# Substitutions in a minibinder against a Bdellovibrionota FliG-domain protein

The binder covered a mostly helical surface of a FliG C-terminal domain-containing protein from Bdellovibrionota. Leucines, a valine and a methionine formed a nonpolar patch there, accompanied by glutamine, asparagine and several charged side chains.

Target sequence: MSQKNSENGVYINGKRQVIELLQKMDSADKARLLKNLRTRNPALAKELTESCISFESIWDLDDSCLKTVVSQVQPAILGLALSLVHVKNQRRALSLISREMALKAFDIMQKDLTGNRNECFRAQQKVLELALNLHRNRIIQFY

Starting minibinder, 65 residues: SGRPPTPEETEADLAEFERLIAEAEKILPPETVSALRAFRDLVGDEFAPFAVALARIPIRKARQQ

The two are predicted to dock like this:
């Protein structure tokens, strides 16, 4: 069982390596590569784009797209999702929503998070799923 | 525009990819080189030009810095 805890362990999936490389690239380089791939192999480009989108990709959205995402998240879920995020991105997200929603989310962020890390990650997953749905429906644009 | 590559063009692109990998091994971390090889395998021979395009990006950035 412990041998399956992959801390630089057994390499099994080359696609994961590709996705990790793409995630580390500058957004402009990634967007250019994926756009060029899209012209010749749109199915693979779609797959790689959607697979390399992570919660961290949300911070690469322009303000209009980010506002659309965070405005649709319930304040309690937004507060949990932002609790483990870098302060720069917390401030950016909260600045894009109504004062009322921002205060509610901020109240959640002030709670002790030691016992709540899994709940924060689950909230991030909910925000990511919302953002992916918006992307698939062409309401927002990743890369 | 948009025509499939000839076998000769495919061979040239695959050879260029291997040349870029040899260069990358000198200046990039092993995990990055491994990911470049994985991408080449993922896109296959027909789409080797995209593997070449991808490989050039980290090499260029490493040499600029």
């Amino acid at each position: 069982m412990s041998q399956k805890n992959s801390e630089n362990g057994v390499y099994i999936n080359g696609k994961r390596q590709v996705i990790e490389l793409l995630q580390k690239m500058d957004s402009a380089d990634k967007a250019r590569l994926l756009k060029n791939l899209r012209t010749r192999n749109p199915a693979l480009a779609k797959e790689l784009t959607e697979s390399c989108i992570s919660f961290e990709s949300i911070w690469d959205l322009d303000d209009s797209c980010l506002k659309t995402v965070v405005s649709q998240v319930q304040p309690a879920i937004l507060g949990l999702a932002l609790s483990l995020v870098h302060v720069k991105n917390q401030r950016r997200a909260l600045s894009l929503i109504s004062r009322e929603m921002a205060l509610k989310a901020f109240d959640i962020m002030q709670k002790d998070l030691t016992g709540n890390r899994n709940e924060c990650f689950r909230a991030q997953q909910k925000v990511l799923e919302l953002a992916l749905n918006l992307h698939r429906n062409r309401i927002i644009q990743f890369y | 525009s948009g025509r499939p590559p000839t076998p000769e063009e495919t061979e040239a692109d695959l050879a260029e990819f291997e040349r870029l990998i040899a260069e990358a091994e000198k200046i990039l971390p092993p995990e990055t080189v491994s990911a470049l090889r994985a991408f080449r395998d993922l896109v296959g021979d027909e789409f080797a030009p995209f593997a070449v395009a991808l490989a050039r990006i980290p090499i260029r950035k490493a040499r600029q810095q």

The binder's second helix lay against target Gly14, Gln17, Val18 and Leu21, its third helix reached residues from Leu21 to Arg40, and the connecting loop met Arg40 and Asn41. All structures and binding effects here are a prediction model's best guesses, and none was measured. Each step began from the best design so far, called the working design.

## Step 1: Phenylalanine in place of Ile57, glutamate in place of Arg60

On the binder's third helix, Ile57 rested against target Met25 and Asp29, while Arg60 only grazed Asp29. The substitutions were expected to leave affinity about the same and were not kept. The binder took a different pose, with Phe57 against target Asp29, Arg32 and Leu33, and Glu60 just reaching Arg32 and Asn36. The new packing may have offset the loss of the old.

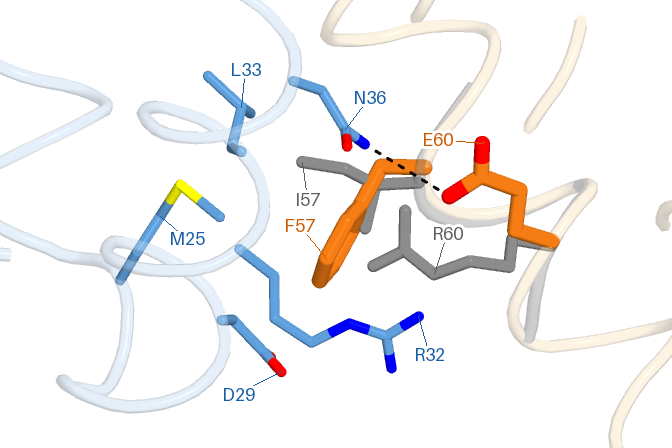
Phe57 and Glu60 (orange) replace Ile57 and Arg60 (gray, overlaid on the new pose) near target Met25, Asp29, Arg32 and Leu33 (blue). Throughout, dashed lines are the polar contacts of just the one model drawn; the text goes by what most predictions agree on, which may be fewer bonds.

## Step 2: Valine in place of Thr32, leucine in place of Phe39, glutamine in place of Phe50

In the second helix, Thr32 brushed target Leu21 and Phe39 leaned on Val18. Phe50, in the third, covered target Asn36, Leu37 and Arg40. This combination was expected to reduce affinity greatly. No reliable pose emerged, though polar glutamine may have been a poor partner for Leu37.

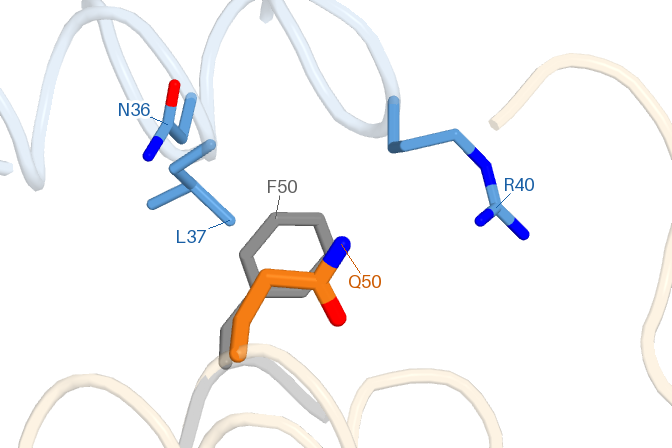
Glutamine in place of Phe50, overlaid on the earlier pose beside target Asn36, Leu37 and Arg40.

## Step 3: Histidine in place of Leu36, methionine in place of Phe50

Binder Leu36, on the second helix, touched target Leu21, and Phe50 lay across Asn36, Leu37 and Arg40. The pair was expected to reduce affinity. His36 still met Leu21, while Met50 exchanged Arg40 for Leu33. Binder Leu54 and Ile57 lost target Leu21 and Met25, respectively, suggesting a looser third helix.

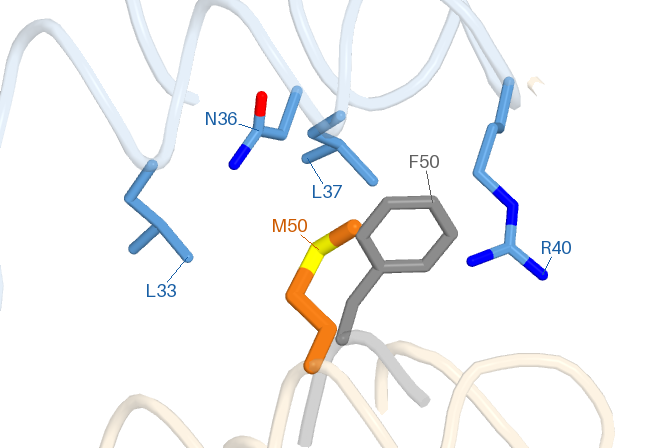
Methionine in place of Phe50, with target Leu33, Asn36, Leu37 and Arg40.

## Step 4: Serine in place of Ala38, valine in place of Leu54

Ala38 of the second helix faced target Gly14, and Leu54 of the third sat among Leu21, Met25 and Leu33. Reduced affinity was expected. The binder could not be placed with confidence, but the shorter valine might have left the nonpolar patch underfilled.

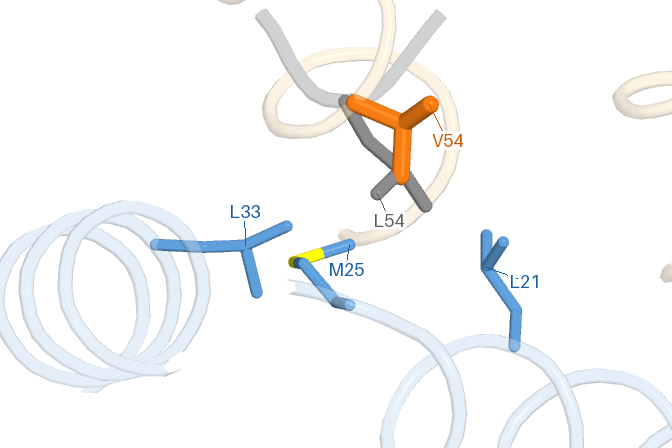
Valine in place of Leu54, with target Leu21, Met25 and Leu33.

## Step 5: Arginine in place of Ala38, leucine in place of Phe39

These second-helix neighbours contacted target Gly14 and Val18, respectively. Replacing them was expected to reduce affinity sharply. The pose was uncertain, so crowding of the long arginine against Gly14 remained only a possibility.

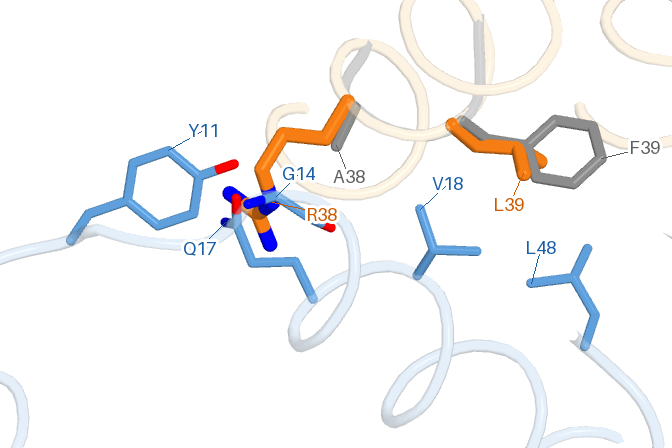
Arg38 and Leu39 replace Ala38 and Phe39, overlaid on the earlier pose near target Gly14, Gln17 and Val18.

## Step 6: Phenylalanine in place of Leu42, glutamine in place of Val43, leucine in place of Phe47

Late in the second helix, Leu42 met target Val18, Leu44 and Leu48, and Val43 skimmed Leu44. The loop's Phe47 rested on target Arg40 and Asn41. Little change in affinity was expected, and the working design stood.

In a shifted pose, Phe42 met target Lys15, while Gln43 and Leu47 made only glancing contacts. The third helix gained packing on target Val18 and Leu33. That perhaps balanced Ser34 losing its hydrogen bond to target Gln17 and Phe50 leaving Asn36 and Arg40.

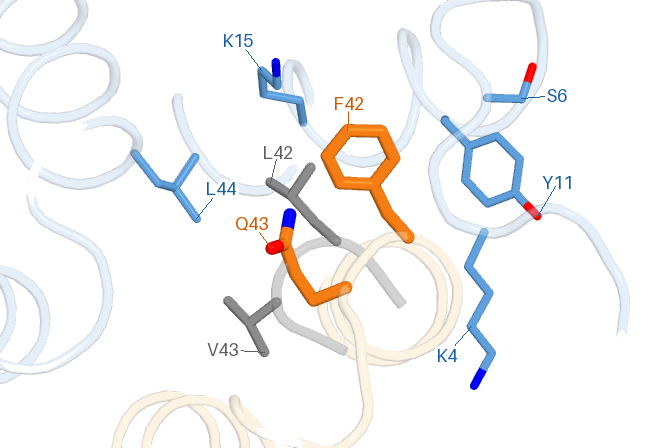
Phe42 and Gln43 near target Lys15 and Leu44, with the former Leu42 and Val43 overlaid on the new pose.

## Step 7: Tryptophan in place of Phe39, glutamate in place of Leu42, histidine in place of Phe47

Phe39 and Leu42 shared target Val18, and Phe47 bordered Arg40 and Asn41. A large reduction in affinity was expected. No dependable structure resulted, although a bulkier ring and a charge beside nonpolar Val18 were both plausible costs.

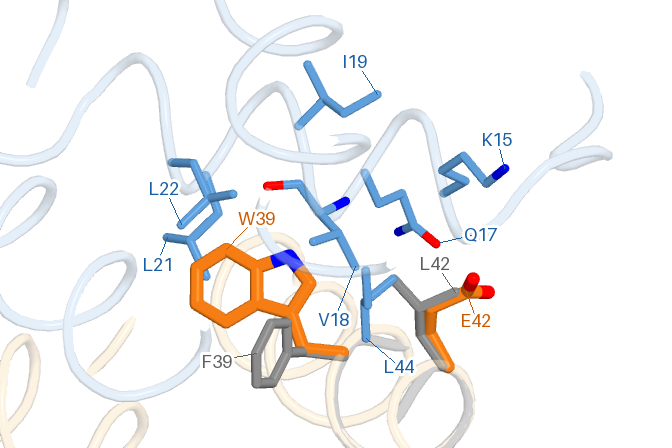
Trp39 and Glu42 replace Phe39 and Leu42, overlaid on the earlier pose near target Lys15, Val18, Leu21 and Leu44.

## Step 8: Tyrosine in place of Ser34 and Phe50, isoleucine in place of Lys61

Ser34, on the second helix, hydrogen-bonded to target Gln17. On the third, Phe50 covered target Leu37 and its neighbours, and Lys61 formed salt bridges with Asp26 and Asp29. The substitutions were expected to reduce affinity. The new contacts were unresolved, but isoleucine could not have preserved those charge pairs.

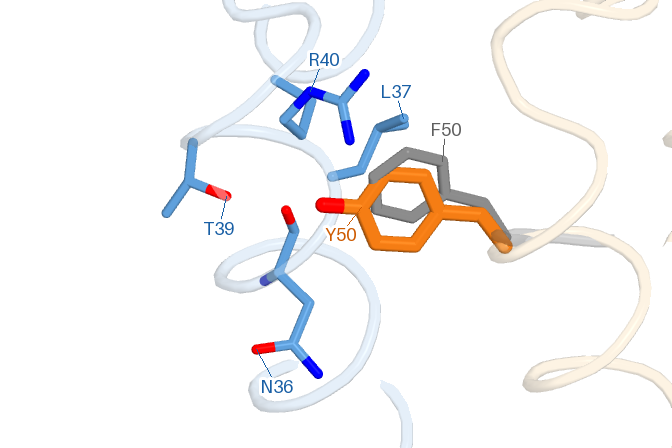
Tyrosine in place of Phe50, overlaid on the earlier pose beside target Asn36, Leu37, Thr39 and Arg40.

## Step 9: Alanine in place of Arg3, methionine in place of Phe39, valine in place of Phe50

Arg3, in the binder's opening loop, lightly touched target Arg40. Phe39 met Val18, and Phe50 met Asn36, Leu37 and Arg40. The set was expected to reduce affinity substantially. No trustworthy pose was found, but removing both rings may have cost too much packing surface.

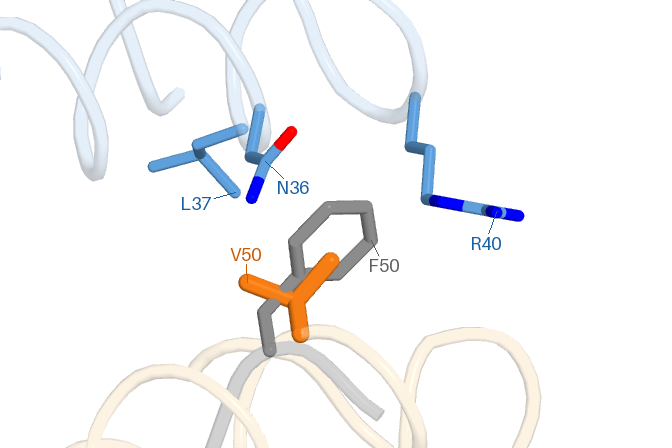
Valine in place of Phe50, with target Asn36, Leu37 and Arg40.

## Step 10: Isoleucine in place of Phe39, methionine in place of Ile57

Phe39 sat against target Val18, and Ile57 against Met25 and Asp29. These substitutions were expected to reduce affinity. Both preserved nonpolar character, and the uncertain pose offered no explanation.

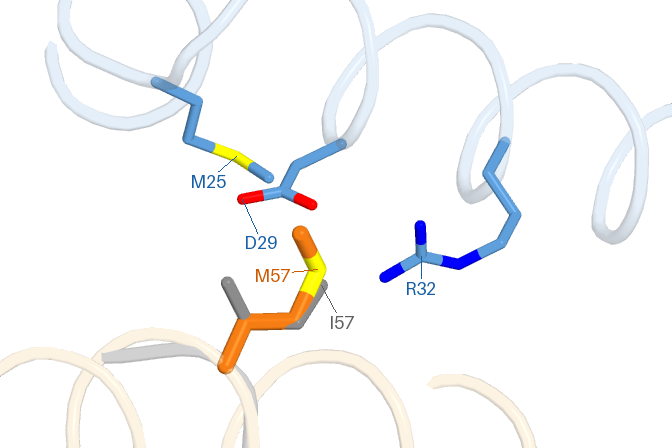
Methionine in place of Ile57, overlaid on the earlier pose near target Met25, Asp29 and Arg32.

## Step 11: Tyrosine in place of Leu36, asparagine in place of Ile57

Binder Leu36 contacted target Leu21, while Ile57 adjoined Met25 and Asp29. Affinity was expected to be much reduced. The binder found no convincing placement, possibly because both substitutions brought polar groups toward nonpolar partners.

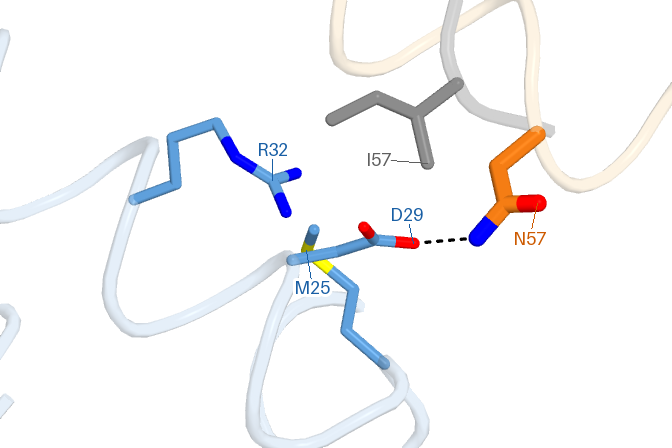
Asparagine in place of Ile57, with target Met25, Asp29 and Arg32.

## Step 12: Isoleucine in place of Leu42, leucine in place of Ile57, arginine in place of Lys61

Leu42 touched target Val18, Leu44 and Leu48, Ile57 touched Met25 and Asp29, and Lys61 paired with Asp26 and Asp29. The three substitutions were expected to reduce affinity. With charge and polarity conserved, shape may have mattered, though no reliable pose showed how.

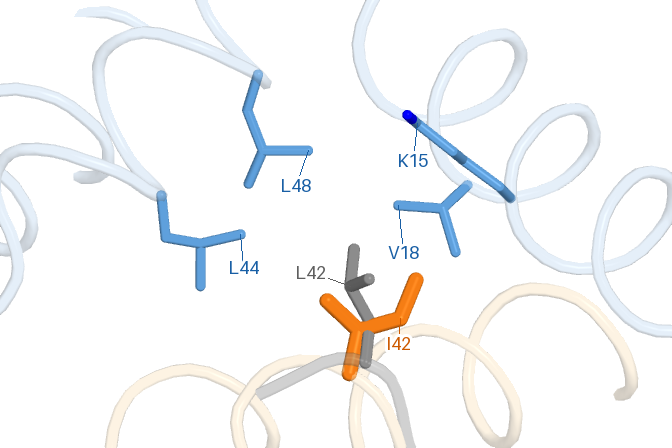
Isoleucine in place of Leu42, with target Lys15, Val18, Leu44 and Leu48.

## Step 13: Asparagine in place of Arg60, glutamine in place of Lys61

Near the end of the third helix, Arg60 grazed target Asp29, and Lys61 bridged to Asp26 and Asp29. Replacing both was expected to reduce affinity. The pose was doubtful, but losing two positive charges probably weakened attraction to the aspartates.

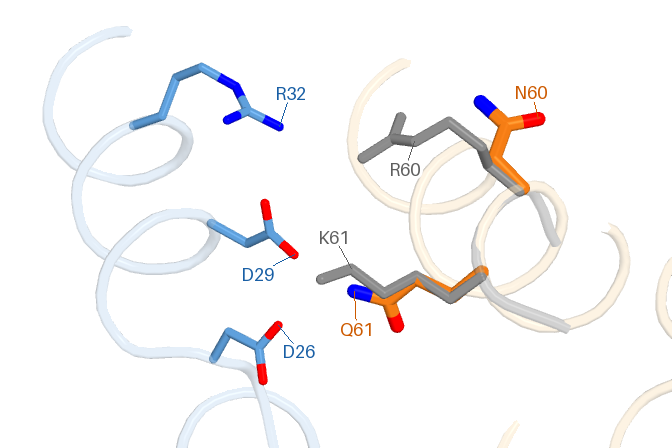
Asn60 and Gln61 replace Arg60 and Lys61, overlaid on the earlier pose near target Asp26, Asp29 and Arg32.

## Step 14: Tyrosine in place of Phe50, lysine in place of Ile57

Phe50 lay on target Asn36, Leu37 and Arg40, and Ile57 on Met25 and Asp29. The expected result was reduced affinity. Contacts could not be assigned, but a hydroxyl near Leu37 or a charge near Met25 might have been costly to bury.

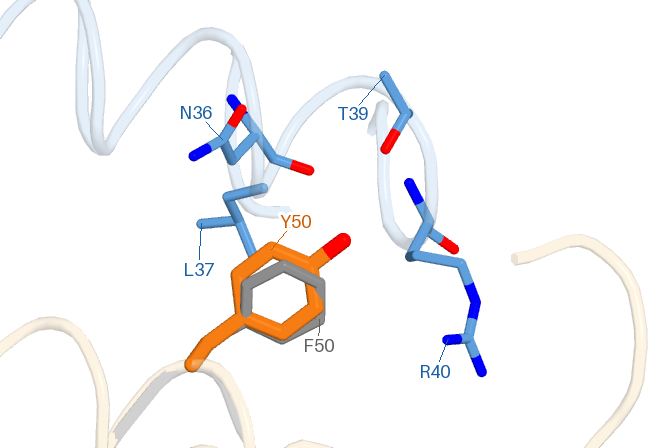
Tyrosine in place of Phe50, superimposed on the earlier pose with target Asn36, Leu37, Thr39 and Arg40.

## Step 15: Methionine in place of Thr32, aspartate in place of Arg60

At the margins of the interface, Thr32 just reached target Leu21, and Arg60 just reached Asp29. The pair was expected to reduce affinity, and it gave no dependable pose. Repulsion from Asp29 was at best a partial explanation, since glutamate at position 60 had been tolerated alongside Phe57 in step 1.

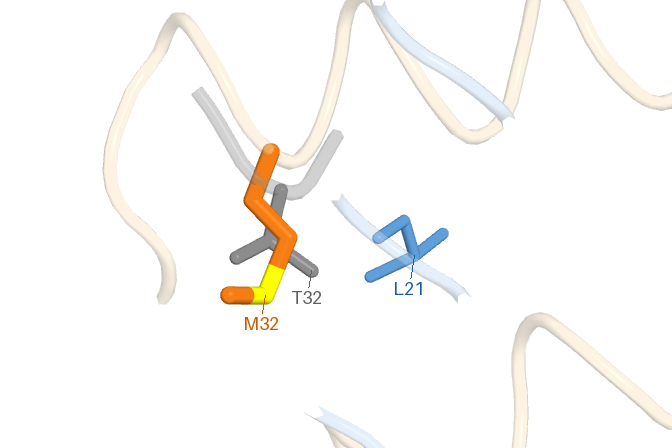
Methionine in place of Thr32, beside target Leu21.

## Step 16: Valine in place of Phe39, aspartate in place of Phe47

Phe39 leaned on target Val18, and the loop's Phe47 on Arg40 and Asn41. These substitutions were expected to enhance affinity greatly, and both entered the working design.

Val39 kept the Val18 contact, while Asp47 touched target Leu37 and hydrogen-bonded to Asn41. Binder Phe50 and Ile57 gained target Leu33, with Phe50 leaving Asn36 and Arg40. A small acidic residue probably suited this polar, basic edge better than a ring, although neither substitution was tested alone.

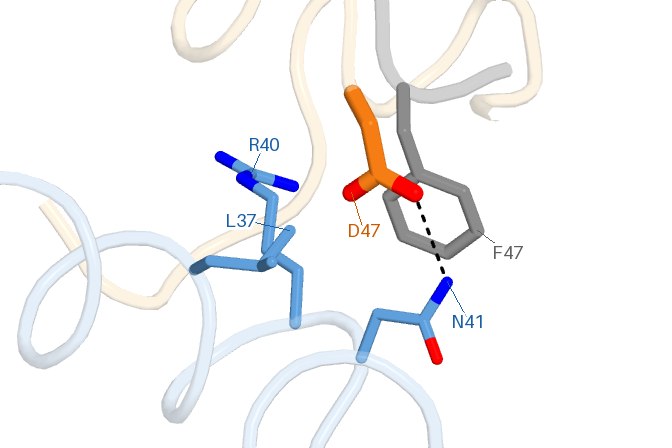
Aspartate in place of Phe47, with target Leu37, Arg40 and Asn41.

## Step 17: Glutamate in place of Ala53 and Leu54

On the third helix, Ala53 brushed target Leu33, and Leu54 now nestled among Leu21, Leu22, Met25 and Leu33. The glutamates were expected to reduce affinity severely and were dropped.

The pose shifted, and Glu53 made no lasting contact. Glu54 kept Leu33 and formed a salt bridge with target Arg32, but left its other nonpolar partners. Binder Ala35 and Leu36 also lost target Gln17 and Leu21, respectively. The charge pair apparently could not repay the lost packing.

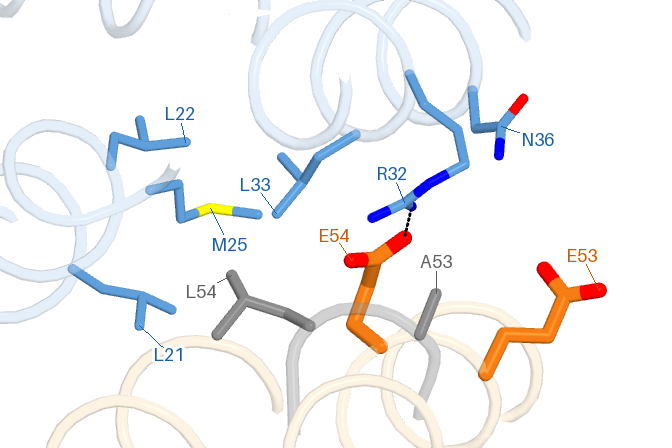
Glutamates in place of Ala53 and Leu54, with target Leu21, Leu22, Met25, Arg32 and Leu33.

## Step 18: Asparagine in place of Ala38, phenylalanine in place of Val39, arginine in place of Pro49

Ala38 faced target Gly14 and Val39 touched Val18, while Pro49, early in the third helix, had no consistent target partner. The combination was expected to enhance affinity and was carried forward.

Asn38 kept Gly14 and added a hydrogen bond to target Gln17, Phe39 reached Leu48 as well as Val18, and Arg49 remained unengaged. Binder Asp47 traded target Leu37 and Asn41 for a salt bridge with Arg40, which lost a backbone hydrogen bond with binder Arg3. Phe50 regained target Asn36. The added polar contacts and fuller packing may both have helped, but their shares could not be separated.

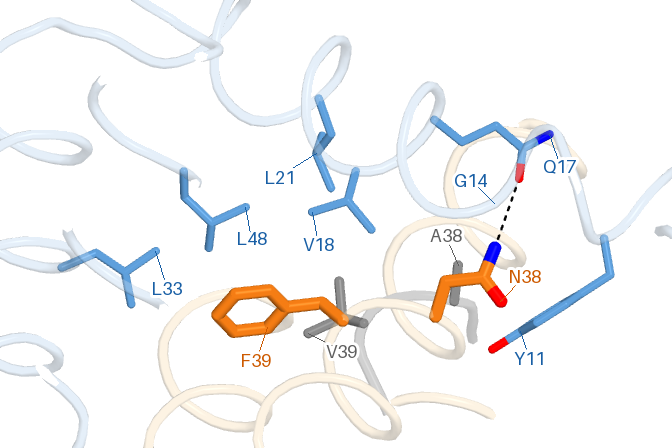
Asn38 and Phe39 replace Ala38 and Val39 near target Gly14, Gln17, Val18 and Leu48.

## The final design and what the target favors

The design from step 18 was the best overall, with a confidently modelled interface and much higher expected affinity than the start. It carried Asn38, Asp47 and Arg49, with position 39 back at phenylalanine.

Final sequence: SGRPPTPEETEADLAEFERLIAEAEKILPPETVSALRNFRDLVGDEDARFAVALARIPIRKARQQ

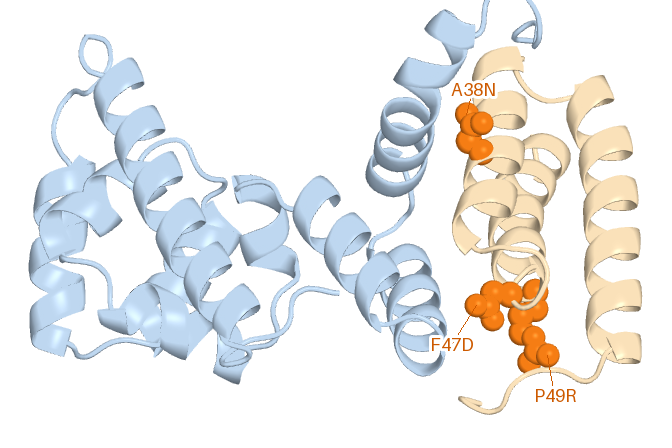
The final complex, with the target pale blue, the binder pale orange and side chains that differ from the start as orange spheres.

The predictions favor a nonpolar centre. Binder Leu54 sits among target Leu21, Met25 and Leu33, while Ala35 and Leu36 cover Leu21, and Phe39 and Leu42 cover Val18. Valine also served at position 39 when paired with Asp47. Phenylalanine is favored at position 50, over target Leu37, and a sizeable nonpolar residue at 57, although replacements at both always came with other substitutions.

Around that centre, they favor complementary polar groups: Ser34 and Asn38 hydrogen-bonding to target Gln17, acidic Glu46 and Asp47 facing Arg40, and basic Arg60 and Lys61 facing Asp29 and Asp26. They argue against charging or shortening Leu54, bringing polar groups onto the nonpolar patch, and removing both positive charges beside the target's aspartates.